Substitutions in a nanobody against a gammaproteobacterial N-acetyltransferase

The surface covered by the nanobody (VHH) spanned a strand, the loop following it and neighbouring helices of an N-acetyltransferase from Gammaproteobacteria. It presented backbone groups, aromatic rings and side chains of both charges. Nothing here was measured experimentally: structures and binding outcomes alike were computational predictions.

Target sequence: MTDVQHLPDEHRFVILHEGHEALLTYRLFKNGAQNAIDFNSTFVPPEFRGNGFAEKLVRAGIKWAKEQGYELHASCWYAAKFIR

Starting nanobody: QVQLQESGGGLVQAGGSLRLSCAASGTTVSDNDMGWYRQAPGKEREFVAAILISGSTVYADSVKGRFTISRDNAKNTVYLQMNSLKPEDTAVYYCAVEEVTEGYYNGYYYWGQGTQVTVSS

Structure prediction before any mutation:
């Protein structure tokens, strides 16, 4: 069972699978008066490509960010297509 | 050695339909997230649609409900069905696959040569 875990102190979402980690990282910043988030890196171990981990991570990150009221940004091109 | 070859573009009246095809070699369409992008003259290339490894689809807001991305794994081909075309859809359409290096999604793409879509009013 591969659930997304959020590690807020490390600014990342992770999937732990068979002793390896898939990651979505982010940074928080201010855009004027607005609290904002930038999803800046997506990593899936090559041996686990095809399991949908990148999609799961990005969708979880976006859901959480919307719940927090953050303005959404993505410098990671993979993540960017999910916020448009 | 990844090669993407688009076809199916052309001139069409507003309200019409076109189906674009992207034949892939050197990569397997079912093992990658596959996408369509477009570029109008004087504008930056913009995202249109993607079909993910899972089969899930993602669309730009400007095309939702009008365009459908699909794939045929046996033919190693991705399609973009474009309905209810508007003059603002006029662009060169590019098939794309993102290069993933040592597991990192780094924003570098393999691109096809593009196919022109022109929508007349």
């Amino acid at each position: 069972m591969t659930d997304v875990q959020h590690l807020p102190d490390e600014h990342r979402f992770v999937i732990l699978h068979e002793g390896h980690e898939a990651l979505l990282t982010y940074r928080l910043f201010k855009n004027g008066a607005q609290n904002a988030i930038d999803f800046n890196s997506t990593f899936v171990p090559p041996e686990f490509r095809g399991n949908g981990f990148a999609e799961k991570l990005v969708r979880a990150g976006i859901k959480w960010a919307k719940e927090q009221g953050y303005e959404l940004h993505a410098s990671c091109w993979y993540a960017a297509k999910f916020i448009r | 050695q990844v090669q993407l070859q688009e076809s199916g573009g052309g001139l069409v009246q507003a309200g019409g339909s076109l189906r674009l095809s992207c034949a892939a070699s050197g990569t397997t369409v079912s093992d990658n997230d596959m996408g369509w992008y477009r570029q109008a003259p004087g504008k930056e290339r913009e995202f249109v649609a993607a079909i993910l490894i899972s089969g899930s689809t993602v669309y730009a807001d400007s095309v939702k409900g009008r365009f459908t991305i699909s794939r045929d794994n046996a033919k190693n081909t991705v399609y973009l069905q474009m309905n209810s075309l508007k003059p603002e859809d006029t662009a060169v359409y590019y098939c794309a696959v993102e290069e993933v290096t040592e597991g990192y999604y780094n924003g570098y793409y393999y691109w096809g040569q593009g196919t022109q879509v022109t929508v007349s009013s």

In the starting model, the binder's CDR3 loop met the target strand at Thr42 to Val44, CDR1 reached target Arg49 and Tyr78, and CDR2 lay over target Gly50, Glu55, Lys81 and Phe82. Every substitution was made in the binder, and each step was compared with the parent sequence, meaning the best design up to that point.

1. L52G, in CDR2, ranked lower than the starting sequence. Leu52 had rested against target Glu55 and Phe82, both in helices, and with glycine there the binder could not be placed reliably. Removing the side chain probably took away nonpolar cover for Phe82 and may have loosened the loop. The parent sequence was kept.

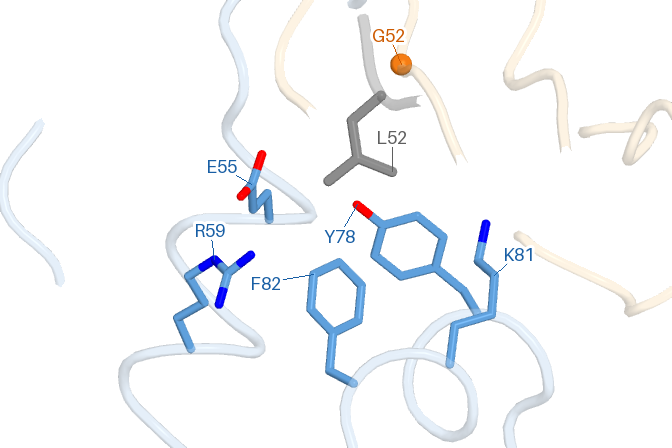
L52G near target Glu55, Tyr78 and Phe82, with the old side chain gray, the new one orange and target residues blue. These views use one predicted model apiece and draw its polar contacts as dashes; the text goes by what most predictions agree on, which may be fewer bonds.

2. Y104Q, in CDR3, gave a predicted gain. The tyrosine had leaned on target Phe43, whereas glutamine formed hydrogen bonds to target Ser41 and the backbone of Thr42. An amide can both donate and accept hydrogen bonds, which apparently suited this strand better than contact between rings. Y104Q was carried forward.

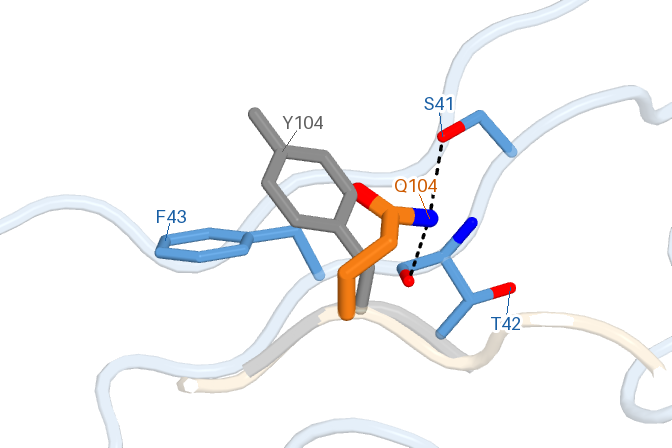
Y104Q beside target Ser41, Thr42 and Phe43.

3. With L52P in CDR2 and V100P in CDR3, computed binding went up. Pro52 retained leucine's contact with target Glu55 and Phe82. Val100 had no stable partner in the parent sequence, and Pro100 only grazed target Arg49. Binder Ser56 exchanged its hydrogen bond to target Glu55 for a backbone hydrogen bond to Arg59. Proline offers a nonpolar ring and restricts the backbone, so it may have steadied either loop, but the two effects were not separated. Both substitutions were kept.

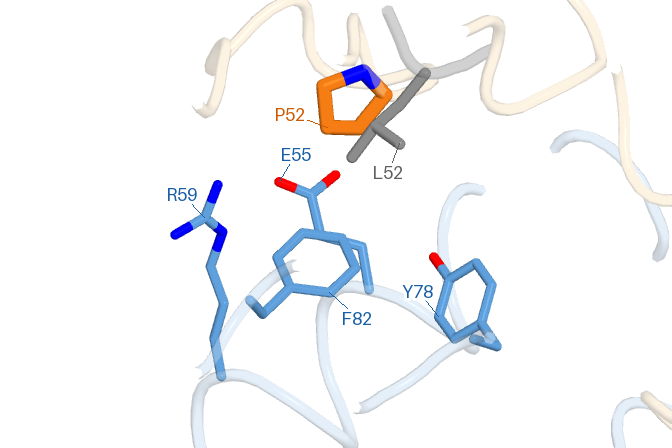
L52P among target Glu55, Arg59, Tyr78 and Phe82.

4. G103Y and Y109T, both in CDR3, produced a large predicted loss. Gly103 had bonded backbone to backbone with target Val44, and Tyr109 had lain against target Trp77; neither replacement held a contact. The binder shifted, losing the hydrogen bonds of its Asn32 and Gln104. New contacts, including a salt bridge from binder Glu98 to target Lys81, evidently did not compensate, and the pair was dropped.

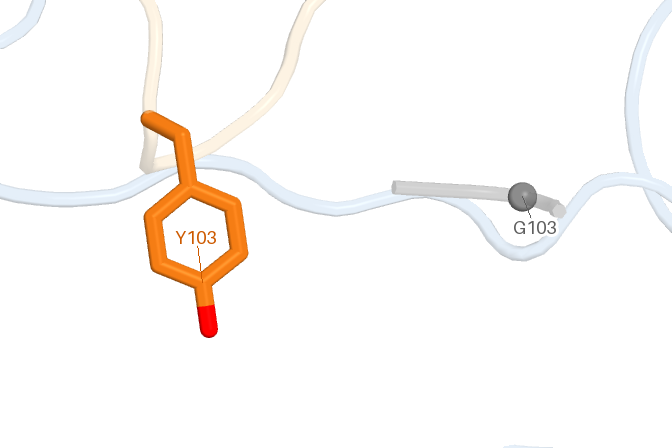
G103Y, with the old binder laid onto the new pose and no target residue close enough to draw.

5. D31Y in CDR1 with S54E in CDR2 ranked far lower. Asp31 had been at the margin of target Arg49 and Gly50, and Ser54 had hydrogen-bonded to target Glu55. The variant had no dependable binding pose and was discarded. Repulsion between the new carboxylate and Glu55 was a plausible cause, although the bulky tyrosine could also have contributed.

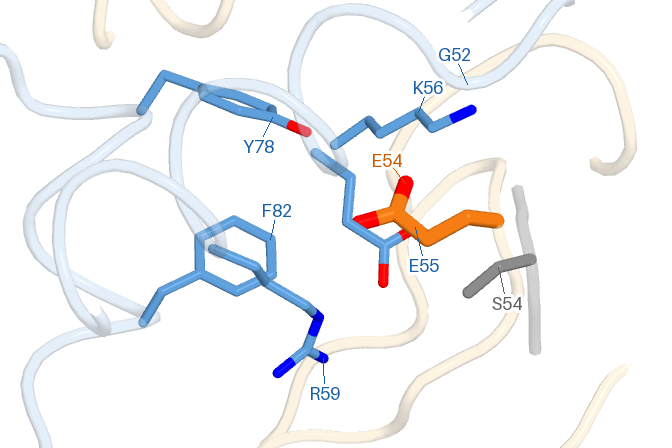
S54E laid onto the earlier design's pose, near target Glu55, Lys56 and Arg59.

6. N32T in CDR1 with A50V in CDR2 ranked higher. Thr32 gave up asparagine's hydrogen bond to target Arg49 and merely brushed it, while Val50 made less contact with target Lys81 than alanine had. These local changes did not explain the result. A new hydrogen bond from binder Tyr109 to Lys81 may have helped, though it could not be assigned to either substitution. Both entered the parent sequence.

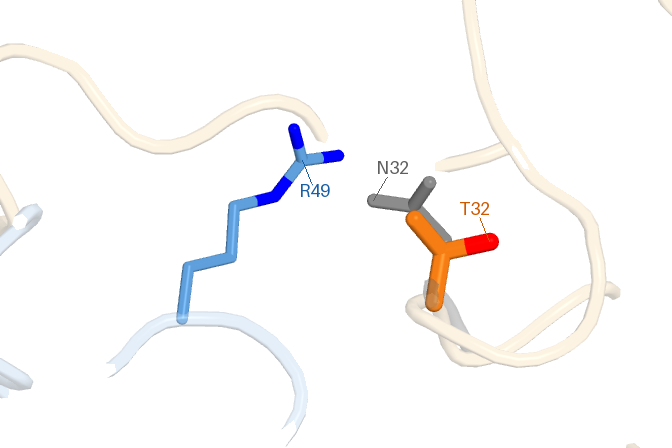
N32T beside target Arg49.

7. After D31N in CDR1 and Y105R in CDR3, computed binding went down sharply. Tyr105 had paired its backbone with target Thr42 and nestled among Thr42, Val44, Ala54 and Tyr78. Arginine only skimmed target Asn40 and Cys76, and binder Gly103 and Gln104 lost their bonds to the strand, although Pro100 picked up one to Val44. Asn31 also had less contact with target Gly50 than Asp31 had by then. A charged side chain probably fitted the largely nonpolar tyrosine site poorly. Neither change was retained.

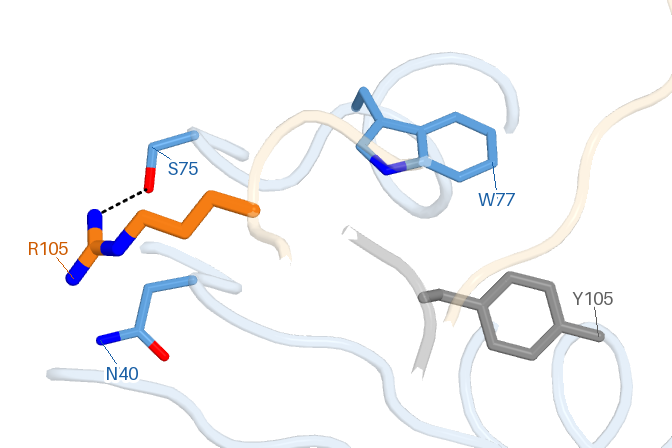
Y105R near target Asn40, Ser75 and Trp77, with the old binder laid onto the new pose.

8. T32V in CDR1 and Y105G in CDR3 brought a large predicted loss. Val32 lost threonine's faint contact with target Arg49. Gly105 made a backbone hydrogen bond to target Trp77 in place of all the tyrosine's interactions. The binder moved and found other contacts, but its Gly103 and Gln104 again let go of the strand, suggesting that the Tyr105 ring helped hold CDR3 in register. The parent sequence stood.

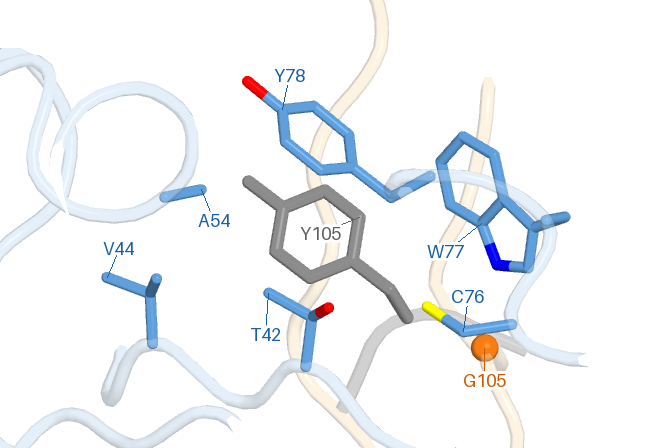
Y105G with target Thr42, Val44, Ala54, Trp77 and Tyr78.

9. S54T in CDR2 and E102W in CDR3 ranked far below the parent sequence and were set aside. Ser54 had bonded to target Glu55, while Glu102 had lightly touched target Phe43 and Pro46. No trustworthy pose emerged. Threonine kept a hydroxyl but added a branch, and tryptophan added much bulk; the contacts did not reveal which mattered.

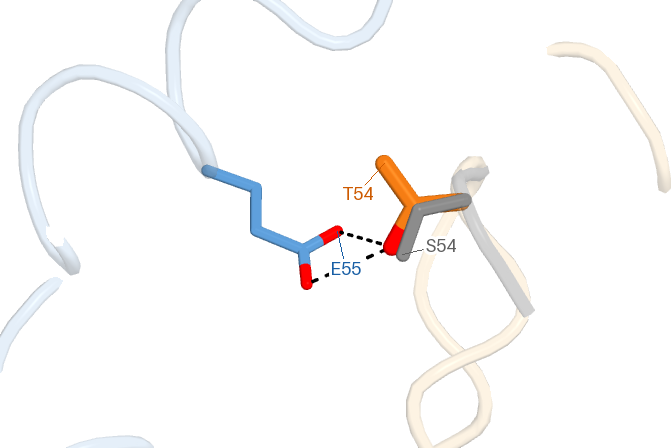
S54T beside target Glu55.

10. The adjacent CDR3 substitutions E102Y and G103W sent computed binding far down. Glu102 had been peripheral, but Gly103 had supplied the backbone bond to target Val44, and the variant's placement was uncertain. Large rings may have obstructed the close approach that backbone pairing requires. Both were rejected.

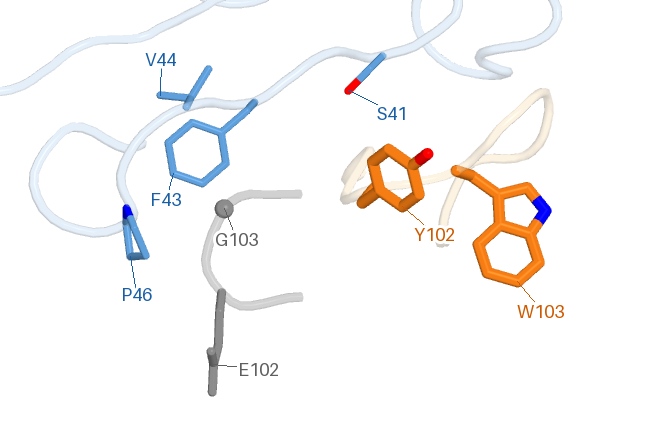
G103W and E102Y laid onto the earlier design's pose, by target Ser41, Phe43, Val44 and Pro46.

11. For D33N in CDR1 with G103R in CDR3, the predicted loss was large. Asp33 had both contacted and hydrogen-bonded to target Tyr78, and Gly103 had paired with target Val44. The variant did not settle into a credible complex and was not kept. A neutral amide may have been a poorer acceptor for the tyrosine hydroxyl, but replacing the glycine could have been enough by itself.

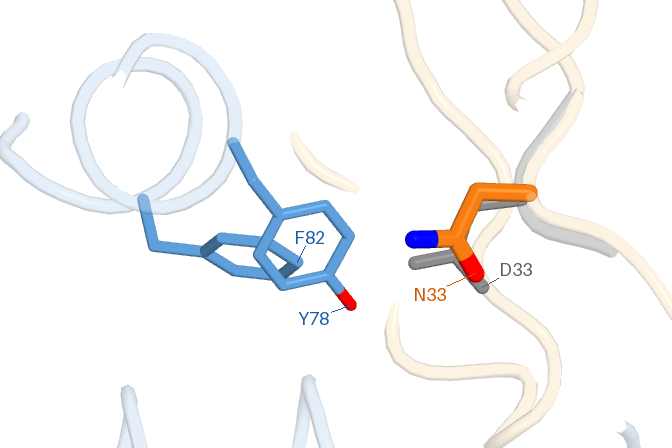
D33N laid onto the earlier design's pose, next to target Tyr78 and Phe82.

12. V50L in CDR2 and E98Y in CDR3 ranked much lower. Val50 had made only slight contact with target Lys81, as had Glu98 with target Trp77, Tyr78 and Lys81. Enlarging both may have crowded this helical patch, and it removed a negative charge near the lysine, but without a reliable pose these remained guesses. The parent sequence was unchanged.

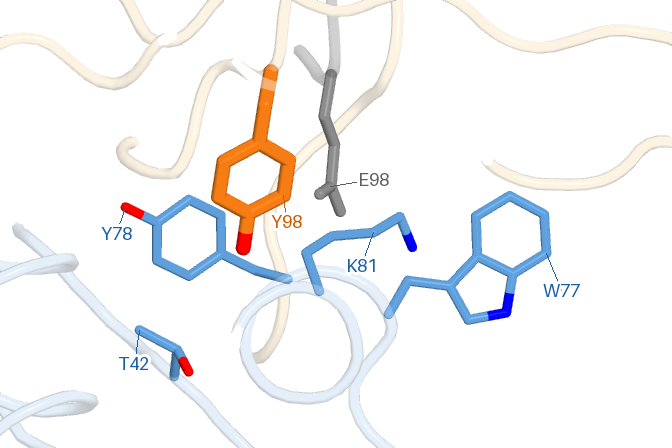
E98Y with target Thr42, Trp77, Tyr78 and Lys81.

13. Q104M, alone in CDR3, led to a predicted loss. Methionine lay against target Phe43, as the original tyrosine had, and lacked glutamine's hydrogen bonds to target Ser41 and Thr42. Both residues that contacted the ring thus ranked below glutamine, which pointed to polar bonding as the useful feature here. Gln104 stayed.

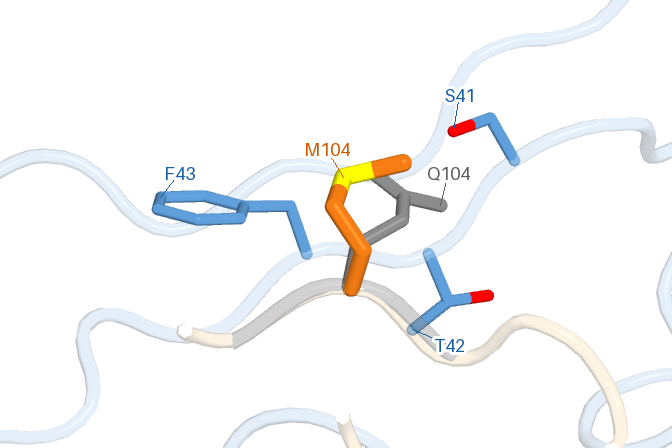
Q104M beside target Ser41, Thr42 and Phe43.

14. With D33W in CDR1 and I53L in CDR2, computed binding went down steeply. Asp33 had bonded to target Tyr78, and Ile53 had fitted against the target loop at Gly50 and Gly52. The variant's position could not be established. Exchanging a small carboxylate for an indole seemed the more disruptive change, though leucine's different branching was not tested alone. Neither was adopted.

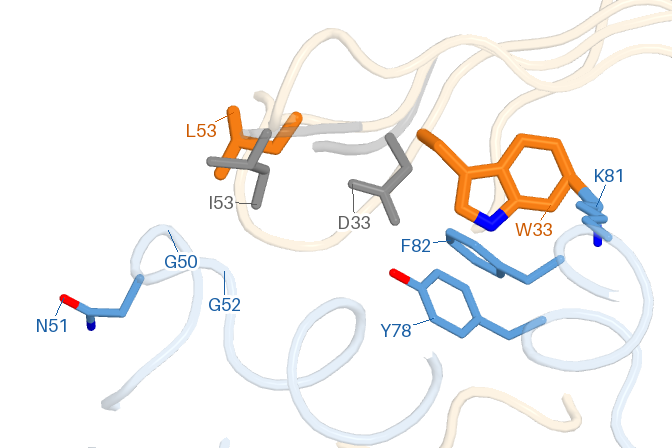
I53L and D33W with target Gly50, Gly52, Tyr78 and Phe82.

15. Y105Q and G107Q, both in CDR3, ranked far lower. Gln105 kept none of the tyrosine's contacts, and Gln107 only brushed target Trp77 and Tyr78, where glycine had brushed Trp77. In a shifted pose, binder Pro100 replaced Gly103 as the backbone partner of target Val44, while Gln104 lost its bond to target Thr42 and Tyr109 its bond to target Lys81. This resembled step 7 and again suggested an anchoring role for Tyr105. The pair was discarded.

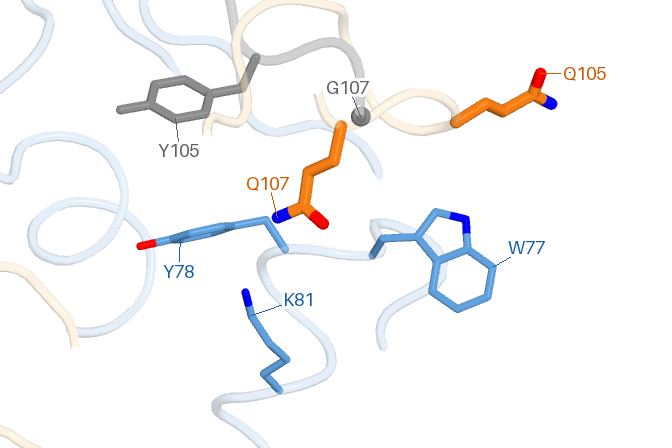
Y105Q and G107Q near target Trp77, Tyr78 and Lys81, with the old binder laid onto the new pose.

16. S56N in CDR2 and Y109E in CDR3 resulted in a large predicted loss. Asn56 preserved the backbone hydrogen bond to target Arg59. Glu109 lost both the contact with target Trp77 and the hydrogen bond to Lys81, forming no lasting salt bridge despite its complementary charge. The missing aromatic ring was therefore the likelier cause, and the parent sequence remained.

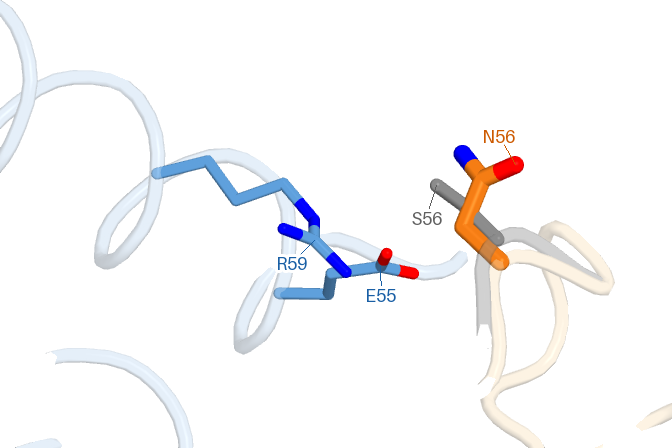
S56N beside target Glu55 and Arg59.

17. G103F, in CDR3, drove computed binding far down on its own. Glycine had paired with the backbone of target Val44, whereas phenylalanine left no convincing pose. This isolated a sensitivity suggested by steps 4, 10 and 11: the position probably needed glycine's small size or its unusual backbone freedom. Gly103 was retained.

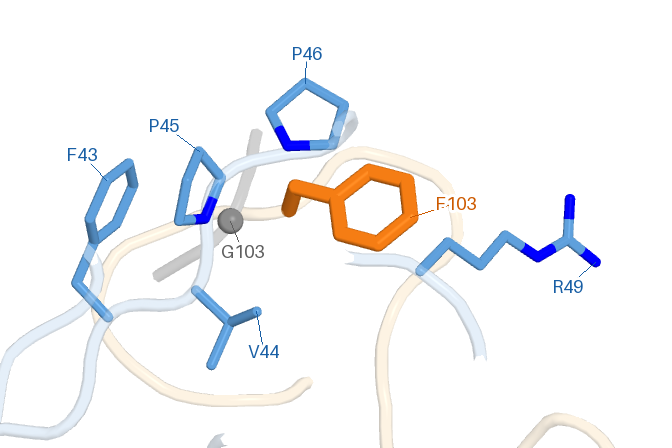
G103F with target Phe43, Val44, Pro45, Pro46 and Arg49.

18. G107D and Y109S, both in CDR3, ranked much lower and were dropped. Asp107 stayed in marginal contact with target Trp77, as glycine had been, but Ser109 held neither Trp77 nor Lys81. Binder Glu98 settled against both without making up the difference. A hydroxyl apparently could not stand in for tyrosine's reach and flat surface, although the added charge at 107 may also have mattered.

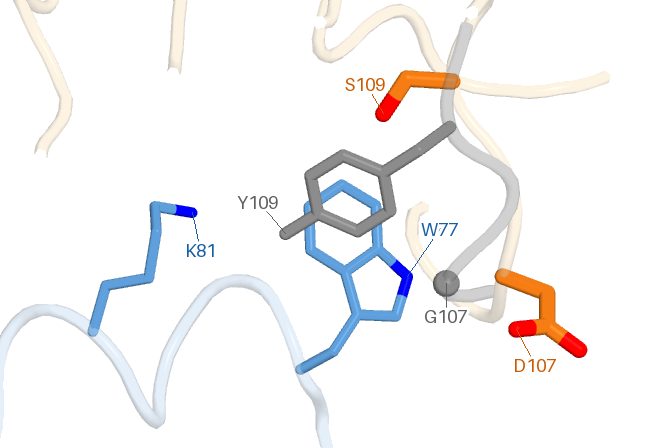
Y109S and G107D beside target Trp77 and Lys81.

19. D31S in CDR1 and E98S in CDR3 gave a large predicted loss. Asp31 had rested on target Gly50, and Glu98 had sat at the fringe of target Trp77, Tyr78 and Lys81. The variant could not be positioned with confidence, which these modest contacts did not readily explain. Removing negative charges may have reduced attraction to target Arg49 and Lys81. The parent sequence was kept.

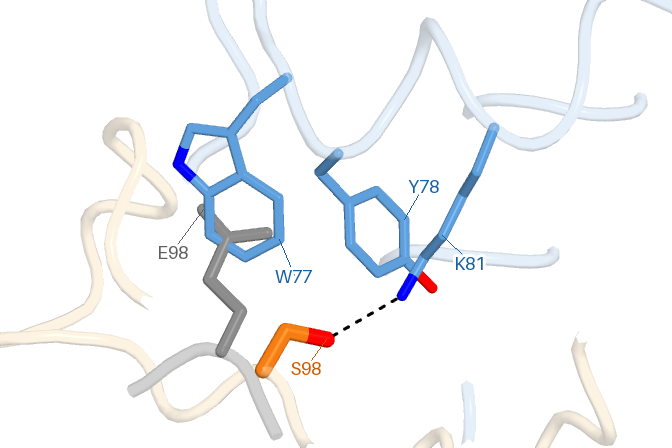
E98S near target Trp77, Tyr78 and Lys81.

The best design was the one reached in step 6, carrying N32T, A50V, L52P, V100P and Y104Q. It ranked far higher than the start, and its interface was predicted with moderate confidence.

Final nanobody: QVQLQESGGGLVQAGGSLRLSCAASGTTVSDTDMGWYRQAPGKEREFVAVIPISGSTVYADSVKGRFTISRDNAKNTVYLQMNSLKPEDTAVYYCAVEEPTEGQYNGYYYWGQGTQVTVSS

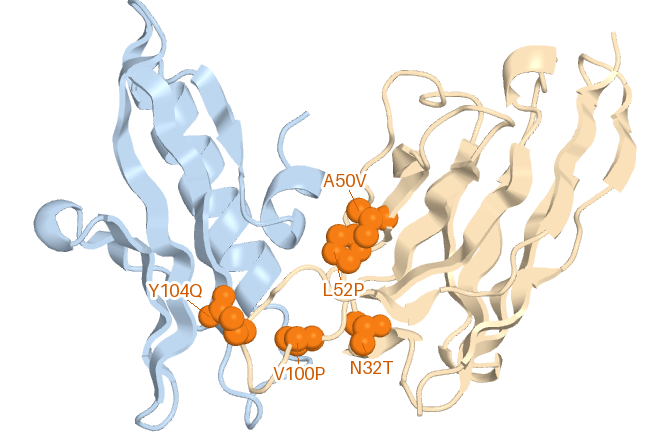
The whole final complex, with the target pale blue, the binder pale orange and side chains that differ from the start as orange spheres.

Overall, the predictions favored a CDR3 that paired with the target strand from Ser41 to Val44. That meant glycine at binder position 103, a hydrogen-bonding glutamine at 104, and tyrosine at 105 to occupy the site formed by target Thr42, Val44, Ala54 and Tyr78. Binder Tyr109 linked target Trp77 and Lys81. Single substitutions supported the choices at 103 and 104, whereas the case for the tyrosines rested on consistent losses in paired substitutions.

In the other loops, the favored design had a nonpolar side chain at 52 against target Glu55 and Phe82, Ile53 on the target's glycine-rich loop, a small hydroxyl at 54 for Glu55, and a carboxylate at 33 for Tyr78. The prolines at 52 and 100 were favored as a pair, as were Thr32 and Val50. Untested binder positions completed the interface: Thr27 and Glu99 engaged target Arg49, Phe47 met target Lys81, and Val58 covered target Phe82.

The predictions argued against a bulky residue at binder position 103, glycine at 52, and trading the polar bonds at 104 for contact with target Phe43. With less certainty about the individual causes, they also disfavored replacing Tyr105 or Tyr109 with small or polar non-aromatic residues, placing an acid next to target Glu55, and removing the binder's acidic side chains at 31, 33 and 98.